# Substitutions at the interface of a minibinder and a DUF2917 protein

A lone tryptophan, set among leucine-rich strands and neighbouring loops, marked the binding site on the target, a DUF2917 domain-containing protein from Burkholderiales. All structures were modelled, and their effects on binding were predicted rather than measured.

Target sequence: MLQLPTPLVLQLSDGQLLRWTQAMAVTLRVIAGRVWVTRPGDPDDHFLDAGDQLKIDARSRALIGAEGEARVAVDAA

Starting 77-residue minibinder: SDDYDAVESAASLLLSQSKNKVYEKTLERILKFLKENREEIESLEEETVTLNGEEMSKKDAIYKQIGFMLEMILQAQ

Backbone model:
Amino acid sequence: MLQLPTPLVLQLSDGQLLRWTQAMAVTLRVIAGRVWVTRPGDPDDHFLDAGDQLKIDARSRALIGAEGEARVAVDAA
Amino acid sequence: SDDYDAVESAASLLLSQSKNKVYEKTLERILKFLKENREEIESLEEETVTLNGEEMSKKDAIYKQIGFMLEMILQAQ
């Protein structure tokens, strides 16, 4: 069985943005720091601290931003 | 295949440009996965899977998932 090298760990700097444009459903997990997630049509921002996670649906076009230095893991939903 | 060449080339380029040890290791693991499993991946063209509501060969799904990982690394570095 083929085993992809997951989870994907990303290191984000203060104010750095990730744009979710892929057709891939994932679970975003905060390892360290704090991030916020906003999605088109969602009036609320989601704030995530270390230990929190959020499922991001395929093609959601979410925007993920770091508040200070942050580290996140991205894995298949 | 052309898809293999595309993802391998993208990963190699990102590795050559990366200054972050976390991403270097992840990119090395992606390249190792591709090179070590090339024949097995290419043999999966006739098996179909559903990825995010879209039918595609298992081969194409693997390349799409790797493309996603590479895109996130590109944005994050």

The binder's second helix lay along the target's N-terminal stretch, from L2 to Q11. Its third helix covered target L8, L10 and W20, while its loop residue N52 met the target loop around A23.

## I30E+N52Y

I30E+N52Y was predicted to be strongly affinity-reducing relative to the starting design. Binder N52 had hydrogen-bonded to the backbone of target A23 and A25, and I30, in helix 2, had grazed target P5. No reliable pose emerged, perhaps because tyrosine could not reproduce those bonds or glutamate brought charge into a nonpolar setting.

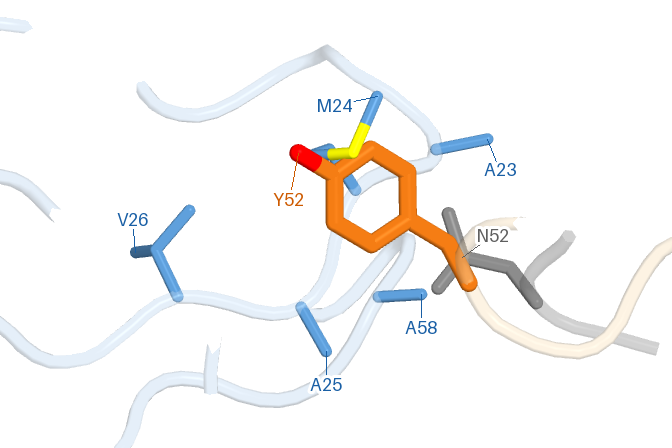
N52Y, overlaid on the earlier pose near target A23, M24 and A25, with the old side chain gray, the new orange and target residues blue. Each close-up shows one of several predicted models, with close polar atoms joined by dashes; the text goes by what most predictions agree on, which may be fewer bonds.

## F68Q+E71T

The modelled interaction of F68Q+E71T lost strength against the running best. In helix 3, F68 had rested against target W20, Q22, M24, V26 and V74, of which glutamine retained only Q22 and M24. T71 gave up a hydrogen bond to target Q22, so either nonpolar or polar losses could have mattered.

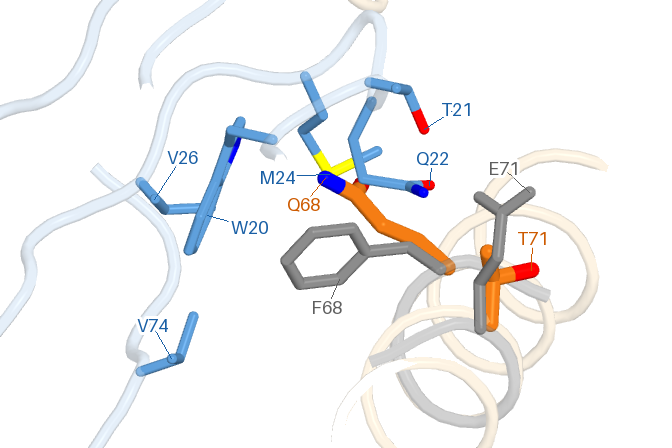
F68Q+E71T beside target W20, Q22, M24, V26 and V74.

## L44M+N52Y+F68Y

L44M+N52Y+F68Y was expected to bind less avidly than the running best. M44, in helix 2, gained packing against target L2, but Y52 lost both backbone hydrogen bonds and Y68 reached only target T21 and Q22. The hydroxyl of Y68 may have suited the nonpolar patch poorly.

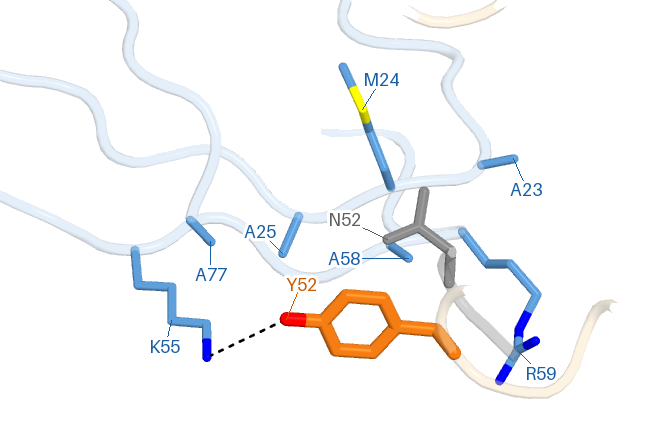
N52Y beside target A23, M24, A25 and R59.

## T26S+E71D

Versus the running best, T26S+E71D was predicted to be the stronger binder, and both substitutions were carried forward. S26, in helix 2, only brushed target L8 and V9, while the shorter D71 lost the hydrogen bond to target Q22. Elsewhere, binder I41, I66 and F68 gained contacts as N52 lost some. These exchanges did not clearly explain the improvement.

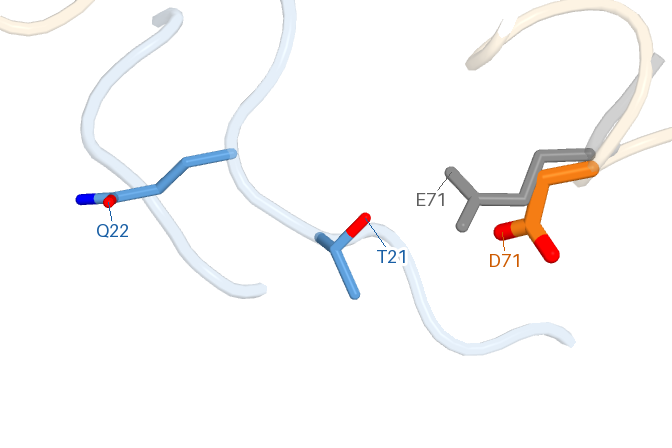
E71D beside target T21 and Q22.

## Y23F+L44I+I66K

For Y23F+L44I+I66K, computed binding was far lower, and no dependable complex formed. Y23F removed a helix 2 hydroxyl that had bonded to the backbone of target Q11. I66K put a charge where helix 3 had covered target L4 and P5. Either seemed a likelier cause than altering binder L44, which had scarcely reached target L2.

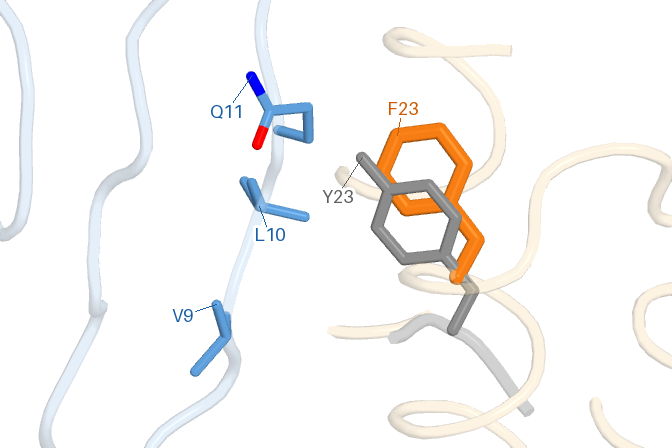
Y23F beside target V9, L10 and Q11.

## I30L+F33M

Judged against the running best, the predicted hold of I30L+F33M was much looser. L30 settled against target P5, but M33 only skimmed target Q3, L4 and P5, where F33 had packed. This extended stretch probably favored a broad ring on helix 2 over a flexible chain.

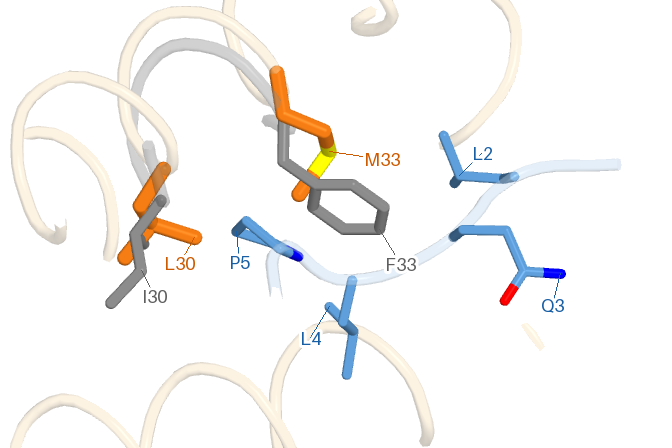
I30L+F33M beside target L2, Q3, L4 and P5.

## S26T+Q75N

S26T+Q75N was predicted to reduce affinity sharply. Binder position 26 remained marginal to the interface, whereas N75, in helix 3, lost the hydrogen bonds to target Q16 and R19. Asparagine, one methylene shorter than glutamine, probably could not reach the target's R19 backbone, although restoring threonine may also have contributed.

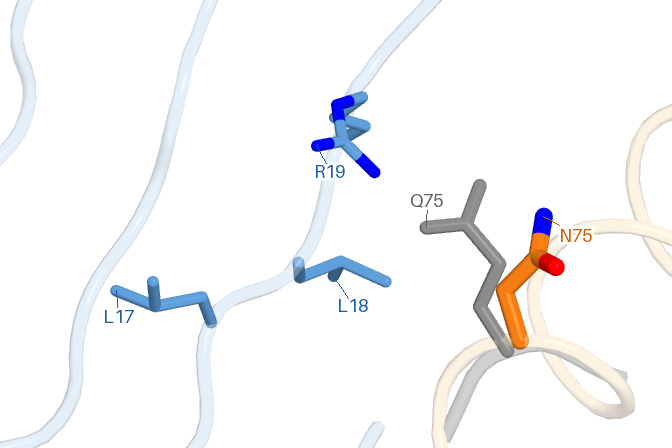
Q75N beside target L17, L18 and R19.

## E40W+Q75I

The modelled interaction of E40W+Q75I lost considerable strength against the running best, and its pose was uncertain. Isoleucine lacked the amide with which Q75 had bonded to the backbone of target R19. Tryptophan may also have crowded the spot where E40, in helix 2, had met target L2.

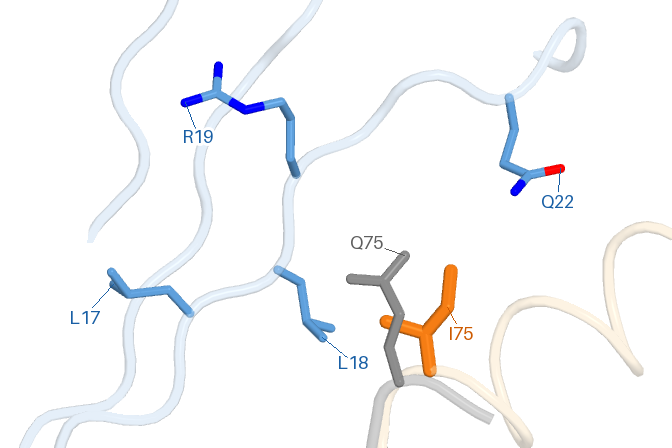
Q75I beside target L17, L18, R19 and Q22.

## Y23N+I73V+Q77S

Y23N+I73V+Q77S was expected to bind more avidly than the running best, which it replaced. N23 gave up packing against target L10 but kept the backbone bond to Q11. V73, in helix 3, touched target L10 as well as L8, and the backbone of terminal S77 bonded to target Q16. Binder N20 and V22 also gained contacts, suggesting that smaller side chains let the target strand fit more closely.

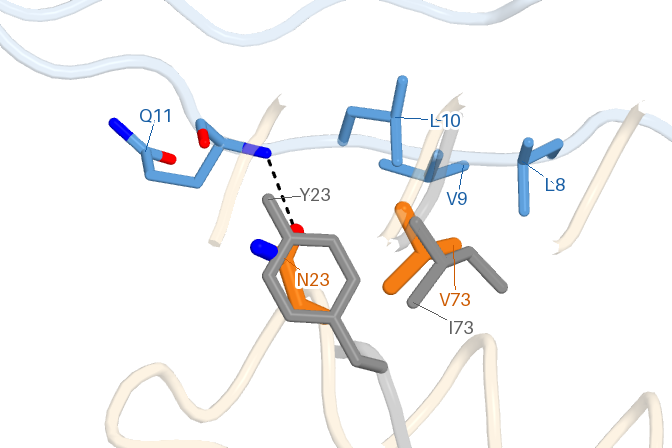
Y23N+I73V beside target L8, V9, L10 and Q11.

## L51F+Q65I

Versus the running best, L51F+Q65I was computed to be the stronger binder and was retained. F51, on the binder's first strand, packed against target M24, which leucine had only grazed, while I65, in helix 3, drew back from target L4 and M24. Aromatic packing on methionine plausibly helped, as may the renewed bond from binder N52 to the backbone of target A23.

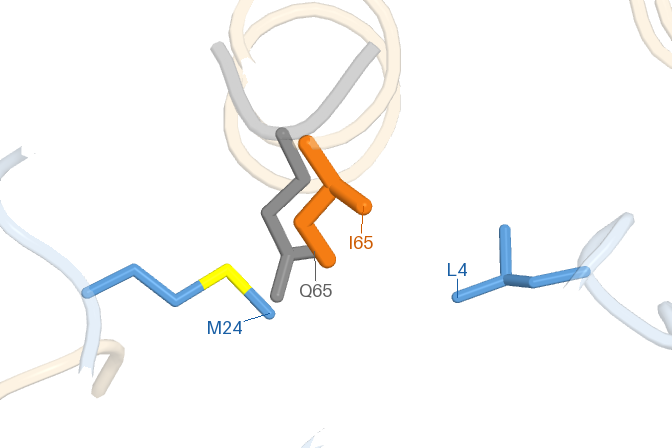
Q65I beside target L4 and M24.

## N37A+E40Q+V73P

For N37A+E40Q+V73P, predicted binding was much lower, with no trustworthy pose. Binder N37 and E40 had both contacted target L2, and V73 had covered target L8 and L10. Proline, lacking a backbone amide hydrogen, may have distorted helix 3, though its effect was not isolated.

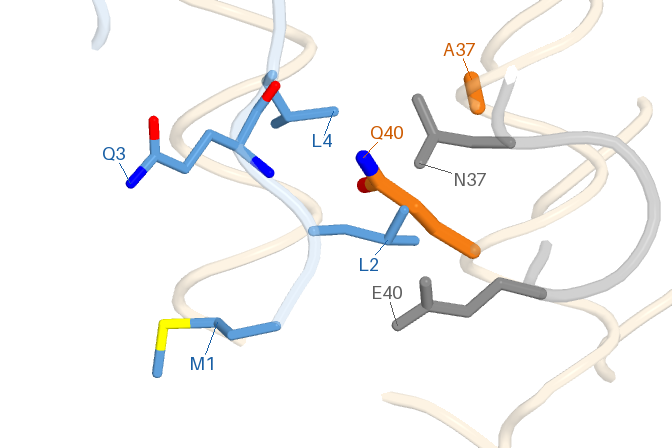
N37A+E40Q, overlaid on the earlier pose near target M1 to L4.

## N23D+F68R

Against the running best, the modelled hold of N23D+F68R was far looser. D23 exchanged the side-chain bond to target Q11 for a backbone pairing with V9, and neighbouring binder V22 lost much of its packing. R68 bonded to the backbone of target A23 but left Q22. Losing the amide at position 23 may have shifted helix 2.

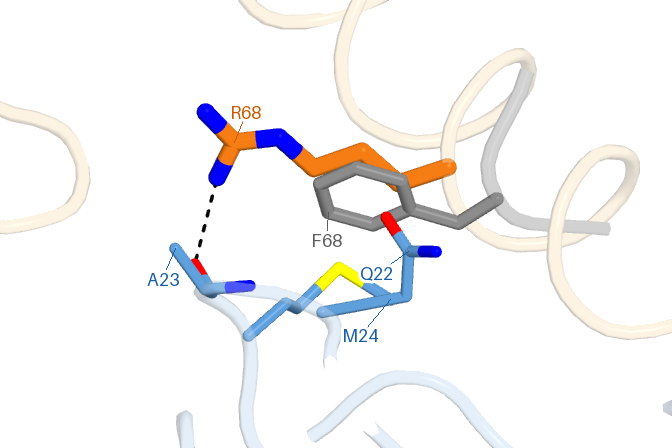
F68R beside target Q22, A23 and M24.

## I66L+F68R

The prediction for I66L+F68R was a reduction in affinity. L66 preserved the contact with target P5, but R68 kept only target Q22, relinquishing A23 and M24. A charged, flexible chain again appeared a poor substitute for phenylalanine.

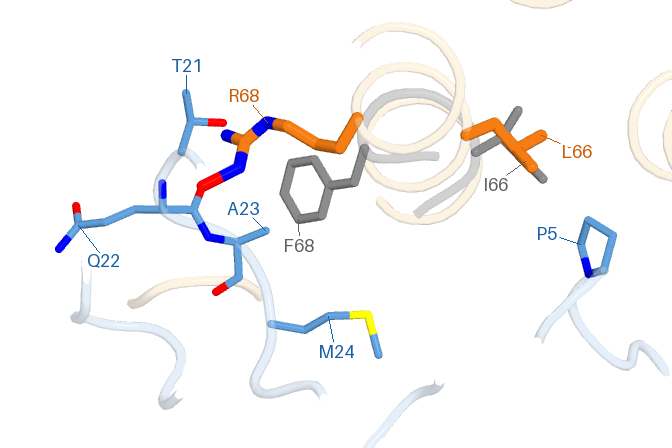
I66L+F68R beside target P5, Q22, A23 and M24.

## N23Q+I66Y+Q75Y

The computed interaction of N23Q+I66Y+Q75Y weakened greatly against the running best. Q23 still bonded to the backbone of target Q11, and Y66 added a bond to that of P5. Y75, however, lost all steady contact with target Q16, L18 and R19, which probably outweighed the gains.

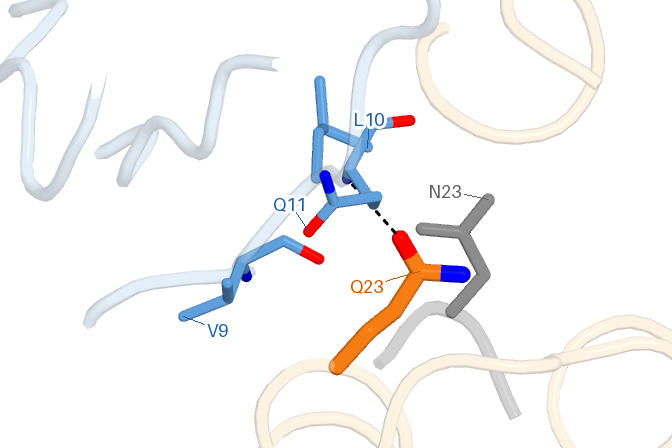
N23Q beside target V9, L10 and Q11.

## F33W+F51M+F68E

F33W+F51M+F68E was expected to bind less avidly than the running best. W33 extended its packing to target L2 and bonded to the Q3 backbone, while E68 bonded to the backbone of target A23. Yet both M51 and E68 left target M24, suggesting that new hydrogen bonds could not replace its aromatic cover.

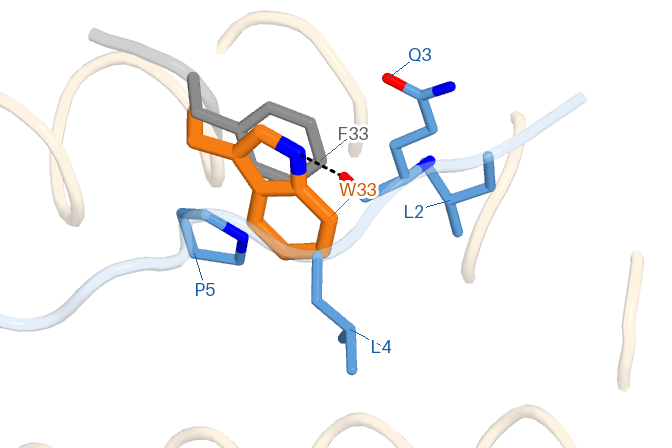
F33W beside target L2, Q3, L4 and P5.

## N37F+L44T+I66A

Versus the running best, N37F+L44T+I66A was predicted to be much the weaker binder and could not be placed reliably. Alanine probably fell short of target P5, which I66 had contacted. Near target L2, the bulk of F37 or threonine's low helix propensity may have added to the cost.

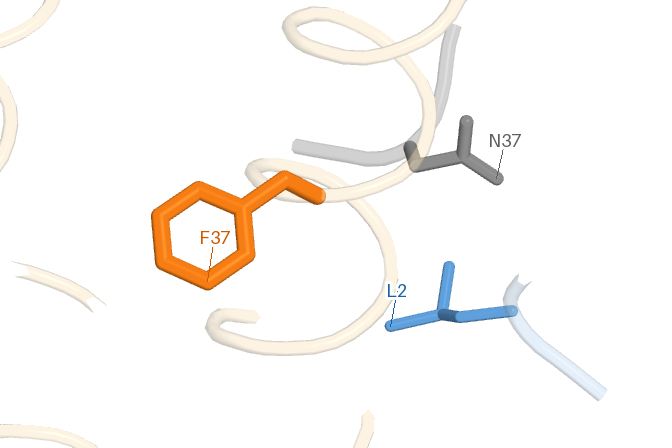
N37F, overlaid on the earlier pose near target L2.

## N23Q+D71Q+A76E

For N23Q+D71Q+A76E, modelled binding was far lower. Q23 lost its bond to target Q11, and Q71 lost the bond to target Q22 that D71 made in the running best. E76, in helix 3, reached the target's Q11 backbone, but binder Q75 and S77 no longer bonded to target Q16, suggesting a displaced C-terminus.

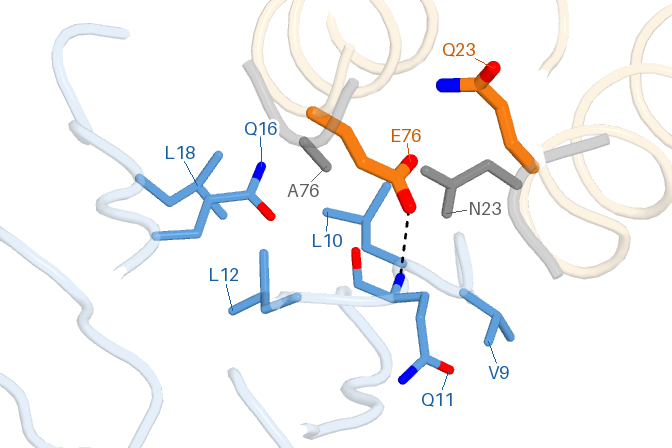
N23Q+A76E beside target L10, Q11 and Q16.

## The final design and the target's preferences

The overall best design carried Y23N+T26S+L51F+Q65I+E71D+I73V+Q77S. It was predicted to bind far better than the start, through a confidently modelled interface.

Final sequence: SDDYDAVESAASLLLSQSKNKVNEKSLERILKFLKENREEIESLEEETVTFNGEEMSKKDAIYKIIGFMLDMVLQAS

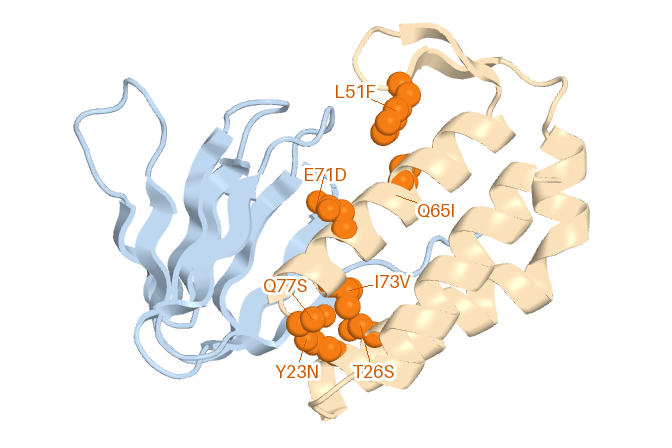
The final complex, with the target pale blue, the binder pale orange and substituted side chains as orange spheres.

Because substitutions always came in groups, individual preferences remained inferences. The predictions favored a nonpolar centre, with binder I66, M69, M72 and V73 covering target P5, L8, L10 and W20. Around it they favored phenylalanines: F33 over target Q3 to P5, and F51 and F68 against target M24. At the edges they favored amides able to reach the target backbone, with binder N23, N52 and Q75 bonding to Q11, A23 and R19, respectively.

Predicted binding fell in every design that replaced binder F33, N52, I66, F68 or Q75. The models therefore argued against polar or charged residues at 68, a shorter, nonpolar or aromatic residue at 75, and, more tentatively, proline within helix 3.